# Designing a minibinder against inosine/xanthosine triphosphatase

An arginine stood out at the binding site on inosine/xanthosine triphosphatase from Bacillaceae. It reached from one of the enzyme's helices to pair with aspartates on an 85-residue minibinder, in a site that also held several lysines.

Target sequence: MITLAIGTKNPAKVFAVKETLLKEPIKMETVSAPSGVSDQPFSNNETKLGALNRAQYAREKIDADVGIGLEGGVYLHEGVYYLCNWGVMVTKDGQVYAASGLSLPLPREYTTGLEAGKELSHIIGNDIGKKDGAVGLLTNGRITRKRMFAHIVESCYGMYQFNQ

Starting binder: MKKLDLTEEQKEDILSVIKEDRADGGFGYGYFLSTDPDDPDVIYLDPKKAKEFFKNLKNNKEASEEFNPSTLSITEEDIKKYLGL

The predicted pose of the binder on its target:
């Protein structure tokens, strides 16, 4: 039985971690963890660093065996903005296992707002609720926010297991 | 807009959740909760957006399932009380 610190209290993220790892011999505790990056990360590097910071802070705060952090953001690639999400799992002895989730090109009409530094939710506006947020909206409901987070958690935990 | 009367722990939890939901365009508390532009430690609830959120949550089985477990020091029942629901 290992202890896992979850570096967020966001219900959707916590649910994804707990549901994905339900059958594992893991005792879980949630910790409100700061990202140490901007409110709207604008690169893969910044987004991943936010996830790492949340994982490390949470693990240290409760002295858990492992910590996990999840962070969302956007990044610019060849003139197109993409949605991204990162997860990072850290161990007490300093191992780091990071994975990105689904990357989706954002509609071109979002570019002006993103270049002005607006947050993604502000640009999308009232449409957020129609199909479970940006990822659901942009995939016509085929991929949910929960499934996206679950894939990242599976990836991080799988890499952790592989390296034990 | 309704100003929420929060403990320091509740405020810390909610500020983090607002930022997380907004960064990936997520459907969650960040849709109807916001900070005061002049004082980021003050949290407001938008009653119209909150009512839309809970209506859409009830009508979307997958989103309802995701939101079901409460990990926040402020609950769905607390929010409904602020709304008079």
């Amino acid at each position: 039985m290992i202890t896992l610190a979850i570096g967020t209290k966001n219900p959707a993220k916590v649910f994804a971690v707990k549901e994905t790892l339900l059958k594992e011999p893991i005792k879980m505790e949630t910790v409100s963890a700061p990202s140490g990056v901007s409110d709207q990360p604008f690169s893969n590097n910044e987004t991943k660093l936010g996830a790492l910071n949340r994982a490390q802070y949470a693990r240290e705060k409760i002295d858990a065996d492992v910590g996990i952090g999840l962070e969302g953001g956007v990044y610019l690639h060849e003139g197109v903005y993409y949605l991204c999400n990162w997860g990072v799992m850290v161990t007490k002895d300093g191992q780091v296992y990071a994975a990105s989730g689904l990357s989706l090109p954002l509609p071109r009409e979002y570019t002006t707002g993103l270049e002005a530094g607006k947050e993604l939710s502000h640009i999308i506006g009232n449409d957020i609720g129609k199909k479970d947020g940006a990822v659901g909206l942009l995939t016509n409901g085929r991929i949910t926010r929960k499934r996206m987070f679950a894939h990242i958690v599976e990836s991080c935990y799988g890499m952790y297991q592989f390296n034990q | 807009m309704k100003k929420l009367d929060l403990t320091e722990e509740q405020k810390e939890d909610i500020l983090s959740v607002i930022k997380e939901d907004r960064a990936d365009g997520g459907f969650g508390y960040g849709y109807f909760l916001s900070t005061d532009p002049d004082d980021p430690d003050v949290i407001y609830l938008d009653p119209k957006k909150a009512k839309e959120f809970f209506k859409n949550l009830k009508n979307n089985k997958e989103a309802s399932e995701e939101f079901n477990p409460s990990t926040l020091s402020i609950t769905e029942e607390d929010i409904k009380k602020y709304l008079g629901l």

Each trial below made one or more substitutions in the running best and was compared with it. All the structures and binding effects came from computation, with no measurement behind them.

Trial 1. E20L replaced a glutamate in the binder's first helix that formed salt bridges with target K13 and R54 and a hydrogen bond with target T8. The substitution was predicted to be severely damaging, and the starting design remained the running best. The variant could not be placed reliably on the target. Leucine has neither a charge nor a hydrogen-bonding side chain, so it probably left this polar spot unsatisfied.

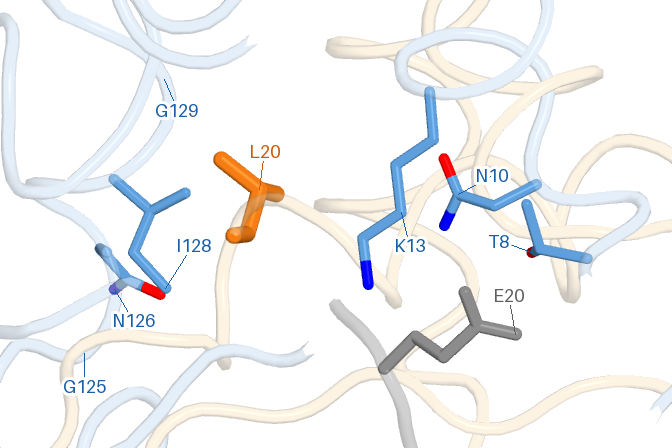
E20L laid onto the earlier pose near target T8, N10 and K13, with the old side chain in gray, the new one in orange and target residues in blue. These views use one predicted model apiece and draw its polar contacts as dashes; the text counts only contacts that most of the models share.

Trial 2. E20R gave the same position, between target T8, K13 and R54, a long basic side chain. This was predicted to be very harmful and was dropped. No trustworthy bound structure emerged. Arginine can form hydrogen bonds, but its positive charge would face a lysine and another arginine, which suggests that polarity alone was not enough here.

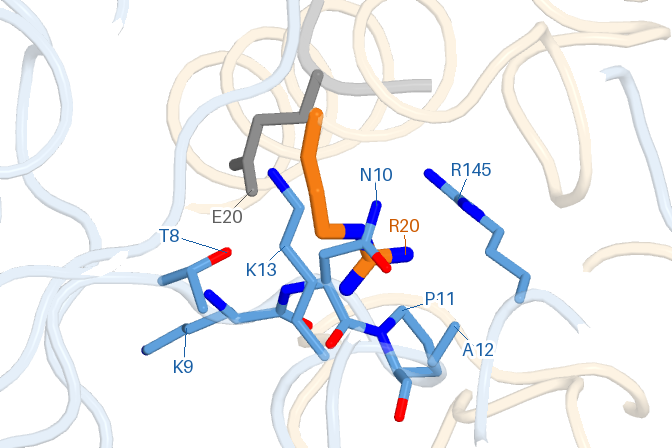
E20R laid onto the earlier pose, with target T8, N10, K13 and R145.

Trial 3. A23H enlarged an alanine in the binder's first helix whose backbone hydrogen-bonded to target Q40. The change was predicted to be highly damaging and was not kept. The binder's placement became uncertain, leaving no new contacts to interpret. One plausible reading is that this turn of the helix sat too close to the target to accommodate a ring.

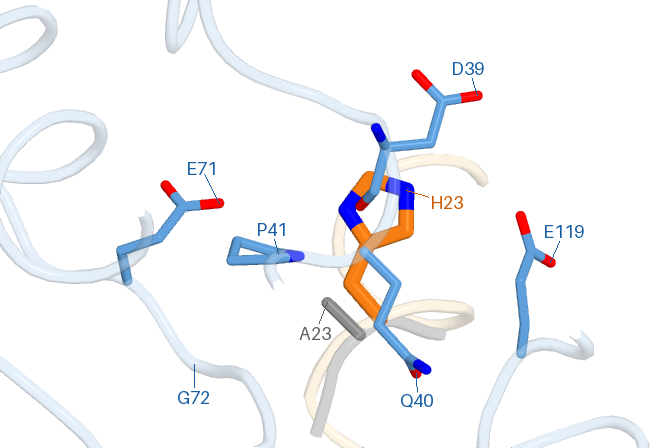
A23H beside target D39, Q40, P41 and E71.

Trial 4. D24N turned the next binder residue, an aspartate salt-bridged to target R145, into its neutral amide. Small as it was, the substitution was predicted to be very harmful, and the starting design stayed in place. Again there was no dependable model of the complex. Because asparagine nearly matches aspartate in size and shape, the missing negative charge was the likeliest cause.

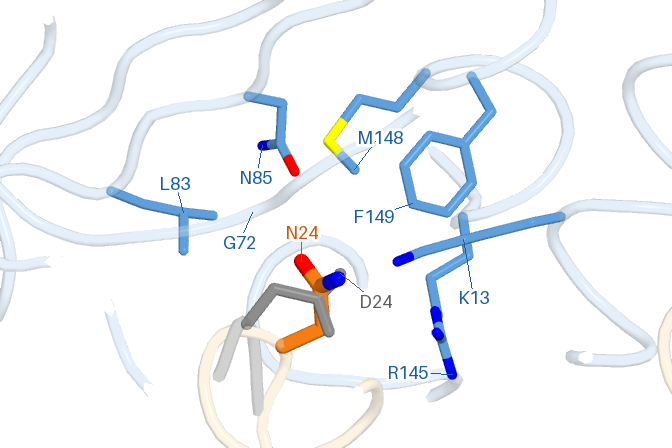
D24N among target K13, G72, R145 and F149.

Trial 5. P69S altered a binder loop, where the proline only grazed target P11. It was predicted to be advantageous and became the running best. The serine lightly brushed target P11, V14, F15 and K18. Elsewhere, binder S70 settled against target P11, binder E62 took over from E66 against target K146, and binder D13 gained a hydrogen bond to target S32, while binder T71 lost its contacts with target K9 and V14. Removing proline's backbone constraint may have let the loop find a better fit.

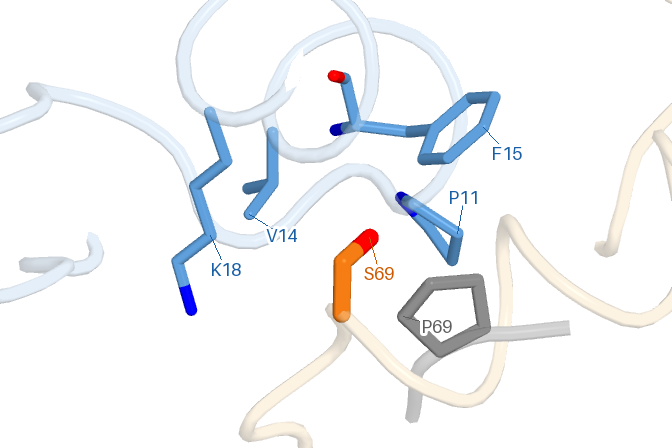
P69S with target P11, V14, F15 and K18.

Trial 6. L72D put an acid further along that loop, replacing a leucine that rested against target K9 and P11. The effect was predicted to be strongly damaging, so the leucine stayed. The aspartate made only a glancing contact with target T30 and formed no salt bridge with target K9. Binder T71 also lost a hydrogen bond to target T30, among other shifts. The proline ring and the lysine's hydrocarbon stem probably needed a nonpolar partner at this position.

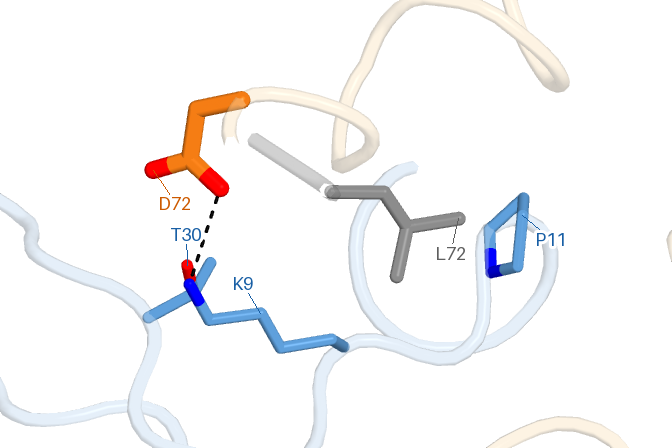
L72D near target K9, P11 and T30.

Trial 7. E20K+E66I changed both the binder glutamate that engaged target T8, K13 and R54 and one in the third helix that lay against target A12 and F15. Together they were predicted to be very harmful, and neither was carried forward. The variant had no convincing position on the target. Reversing the charge at binder position 20 could account for that, as trial 2 suggested, so the effect of E66I remained unknown.

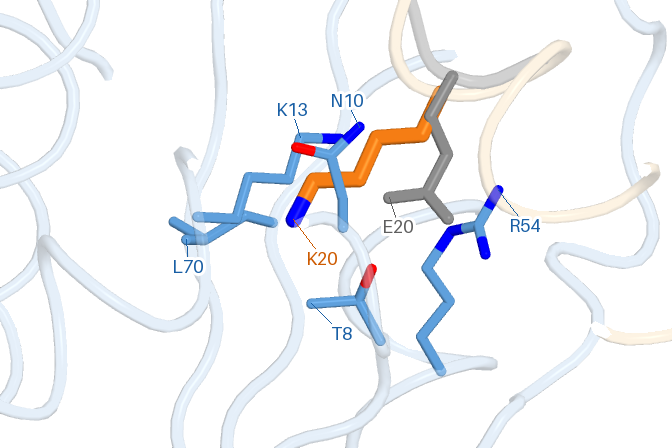
E20K laid onto the earlier pose, with target T8, N10, K13 and R54.

Trial 8. D24L+E65Y replaced the binder aspartate paired with target R145, along with a third-helix glutamate that touched target F15 and sat near the like-charged target E19. The pair was predicted to be severely damaging and was discarded. The leucine leaned on target F149, and the tyrosine stayed against target F15. The salt bridge from position 24 was gone, as were the one from binder K19 to target D39 and the hydrogen bond from binder A23 to target Q40. Losing the acid at 24 would fit trial 4, although the tyrosine may have contributed.

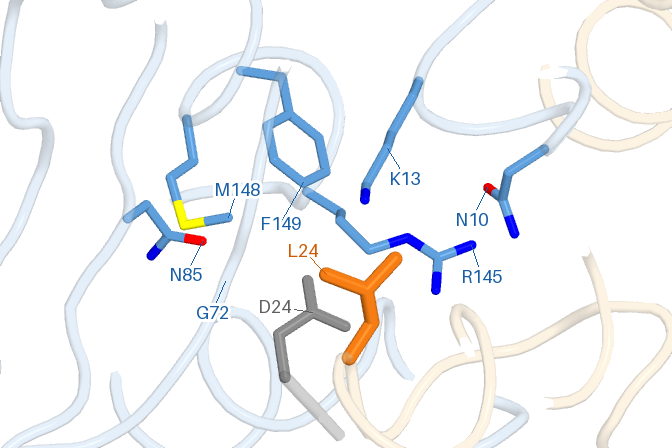
D24L with target K13, G72, R145 and F149.

Trial 9. G25F added an aromatic ring just past the binder's first helix, where glycine made a backbone-to-backbone hydrogen bond with target A134. This was predicted to be harmful, and glycine was retained. The phenylalanine touched target S121, I124, K130, G133 and A134, but the backbone bond disappeared. So did the salt bridge between binder D21 and target R145, and binder R22 rearranged its contacts. The extra packing apparently did not repay the disturbance to the polar network.

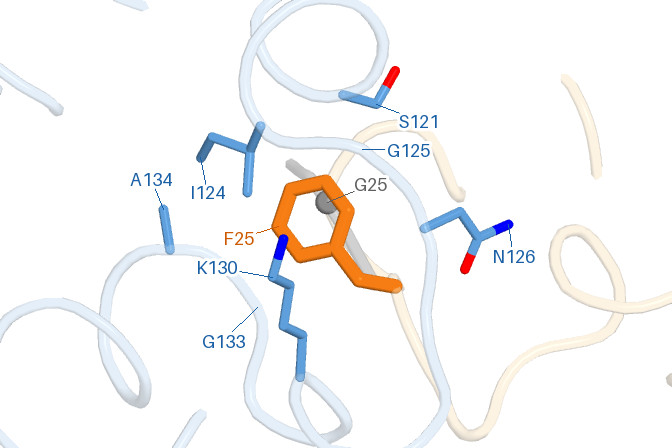
G25F, with the old binder laid onto the new pose, near target S121, I124, K130, G133 and A134.

Trial 10. D13E lengthened an acid in the binder's first helix that lay against target K9, salt-bridged to it and hydrogen-bonded to target S32. The substitution was predicted to be helpful and joined P69S in the running best. Glutamate kept the packing and salt bridge with target K9 but let go of target S32. The backbone of binder T71 gained a hydrogen bond to target K9, while binder S70 moved off target P11. These exchanges did not clearly explain the gain.

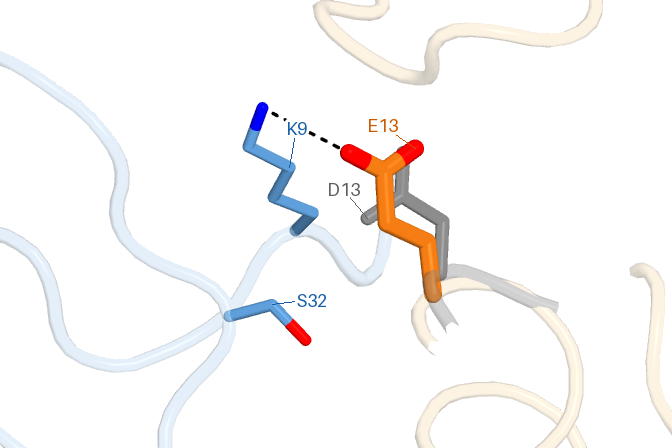
D13E beside target K9 and S32.

Trial 11. Y31W placed a larger aromatic group in a binder loop, where tyrosine rested on target I128. It was predicted to be tolerated, with essentially no change, and the running best kept its tyrosine. Tryptophan lay against the same isoleucine, so either ring seemed able to cover this small hydrophobic patch.

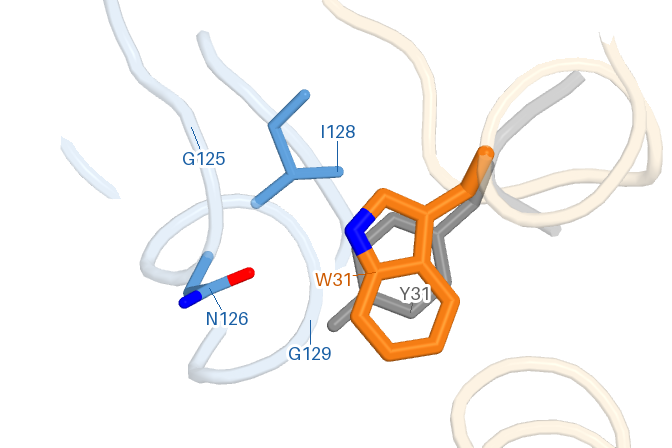
Y31W with target G125, N126, I128 and G129.

Trial 12. R22L+F27P changed a first-helix residue and a loop residue. Binder R22 had lain against target E119 and S121, with a salt bridge to the former and a backbone hydrogen bond to the latter, while binder F27 had covered target I128, G129 and D132. The combination was predicted to be very damaging and was set aside. Leucine touched target E119 and H122 and made backbone bonds to target L120 and S121, and proline contacted target D132, G133 and R145. New contacts appeared elsewhere too. The lost salt bridge, the lost aromatic packing or proline's rigidity could each have outweighed them.

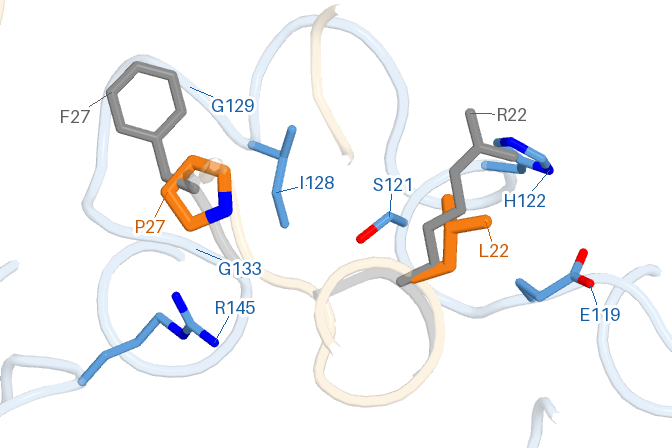
R22L+F27P with target E119, S121, H122, I128, G129 and R145.

Trial 13. E13D+K19E restored the shorter acid beside target K9 and reversed the charge of a first-helix lysine. That lysine had salt-bridged to target D39 and hydrogen-bonded to target S35 and the backbone of V37, while sitting near the like-charged target R54. The pair was predicted to be highly harmful, leaving the running best unchanged. Binder D13 regained its bond to target S32, but binder E19 now faced the negative charge of target D39. Binder R22 also lost its salt bridge to target E119, and binder F27 slipped off target I128. Undoing trial 10 presumably cost something, and repulsion at position 19 probably added to it.

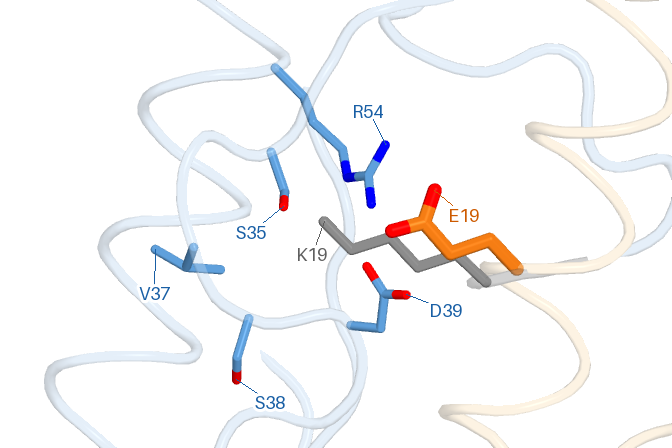
K19E near target S35, V37, D39 and R54.

Trial 14. D24E+T71D extended the binder acid paired with target R145 and replaced a loop threonine. The threonine had touched and hydrogen-bonded to target T30, with its backbone bonded to target K9. This pair was predicted to be advantageous, and both substitutions entered the running best. Binder E24 bridged target K13 as well as R145 and hydrogen-bonded to the backbone of target G72. Binder D71 kept a hydrogen bond to target T30 and took over the salt bridge to target K9 from binder E13, while binder F67 left target P11. Longer reach at 24 and a new charge at 71 were both plausible benefits, but neither was tested alone.

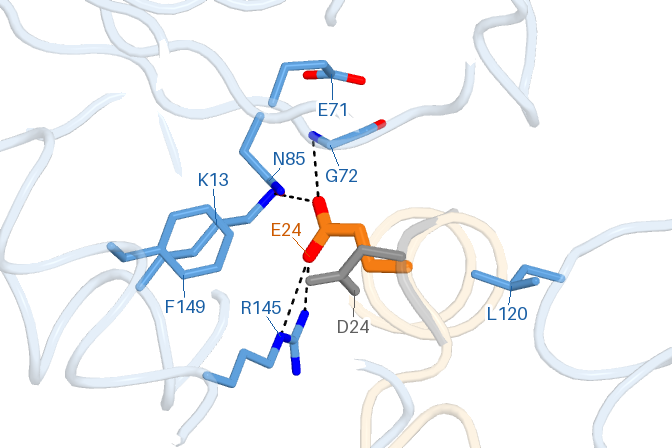
D24E among target K13, E71, G72 and R145.

Trial 15. V17I added a carbon to a valine in the binder's first helix that sat against target K9 and N10. The change was predicted to be harmful, and valine stayed. Isoleucine kept those contacts and also reached target P11. However, binder D71 lost its salt bridge to target K9 and its hydrogen bond to target T30, bonding to K9 through its backbone instead as binder E13 reclaimed the salt bridge. The added bulk may have upset the arrangement around that lysine.

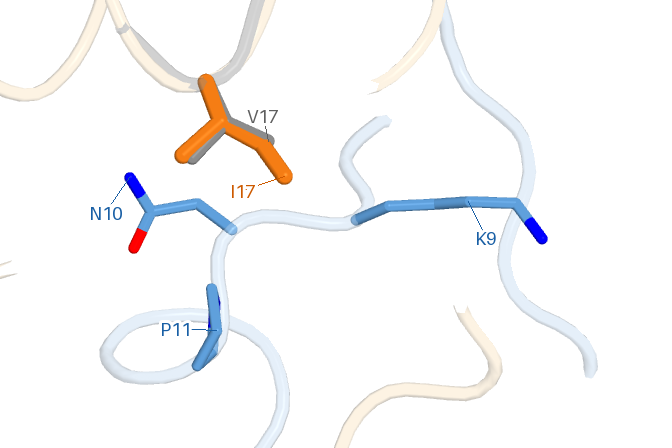
V17I with target K9, N10 and P11.

The best design overall came from trial 14 and carried D13E+D24E+P69S+T71D. Together these substitutions were predicted to be strongly advantageous over the start, and the interface was modelled with confidence.

Final binder: MKKLDLTEEQKEEILSVIKEDRAEGGFGYGYFLSTDPDDPDVIYLDPKKAKEFFKNLKNNKEASEEFNSSDLSITEEDIKKYLGL

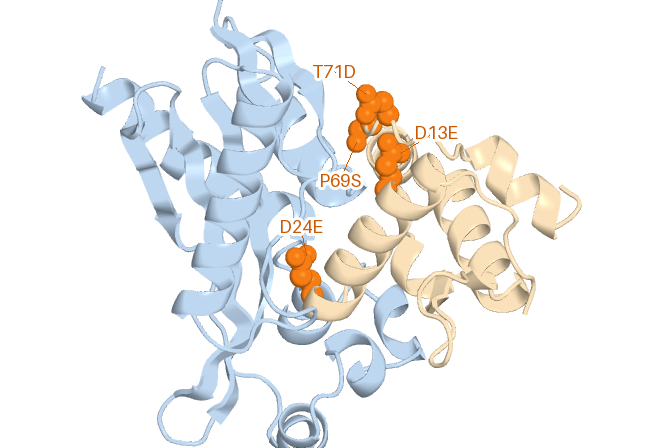
The whole final complex, with the target in pale blue, the binder in pale orange and the side chains that differ from the start as orange spheres.

Above all, the predictions favored a binder helix that presented acids to the target's basic residues. That meant glutamate at binder position 20 for target K13 and R54, and an acid at 24 for target R145, where glutamate also reached target K13. Every variant that removed either charge fared far worse. The best design also kept binder K19 and R22 opposite target D39 and E119, and binder F27 on target I128, although these were changed only in pairs.

Around target K9 and P11, the predictions favored a binder with glutamate at 13, valine at 17, serine over proline at 69 and a nonpolar leucine at 72. Aspartate at 71 suited the site in combination with D24E. On the target's I128 patch, binder position 31 accepted tyrosine or tryptophan. The models argued against neutralizing or reversing the acids at binder positions 20 and 24, putting an acid at 72, or adding bulk at 17, 23 and 25, even where a larger side chain touched more of the target.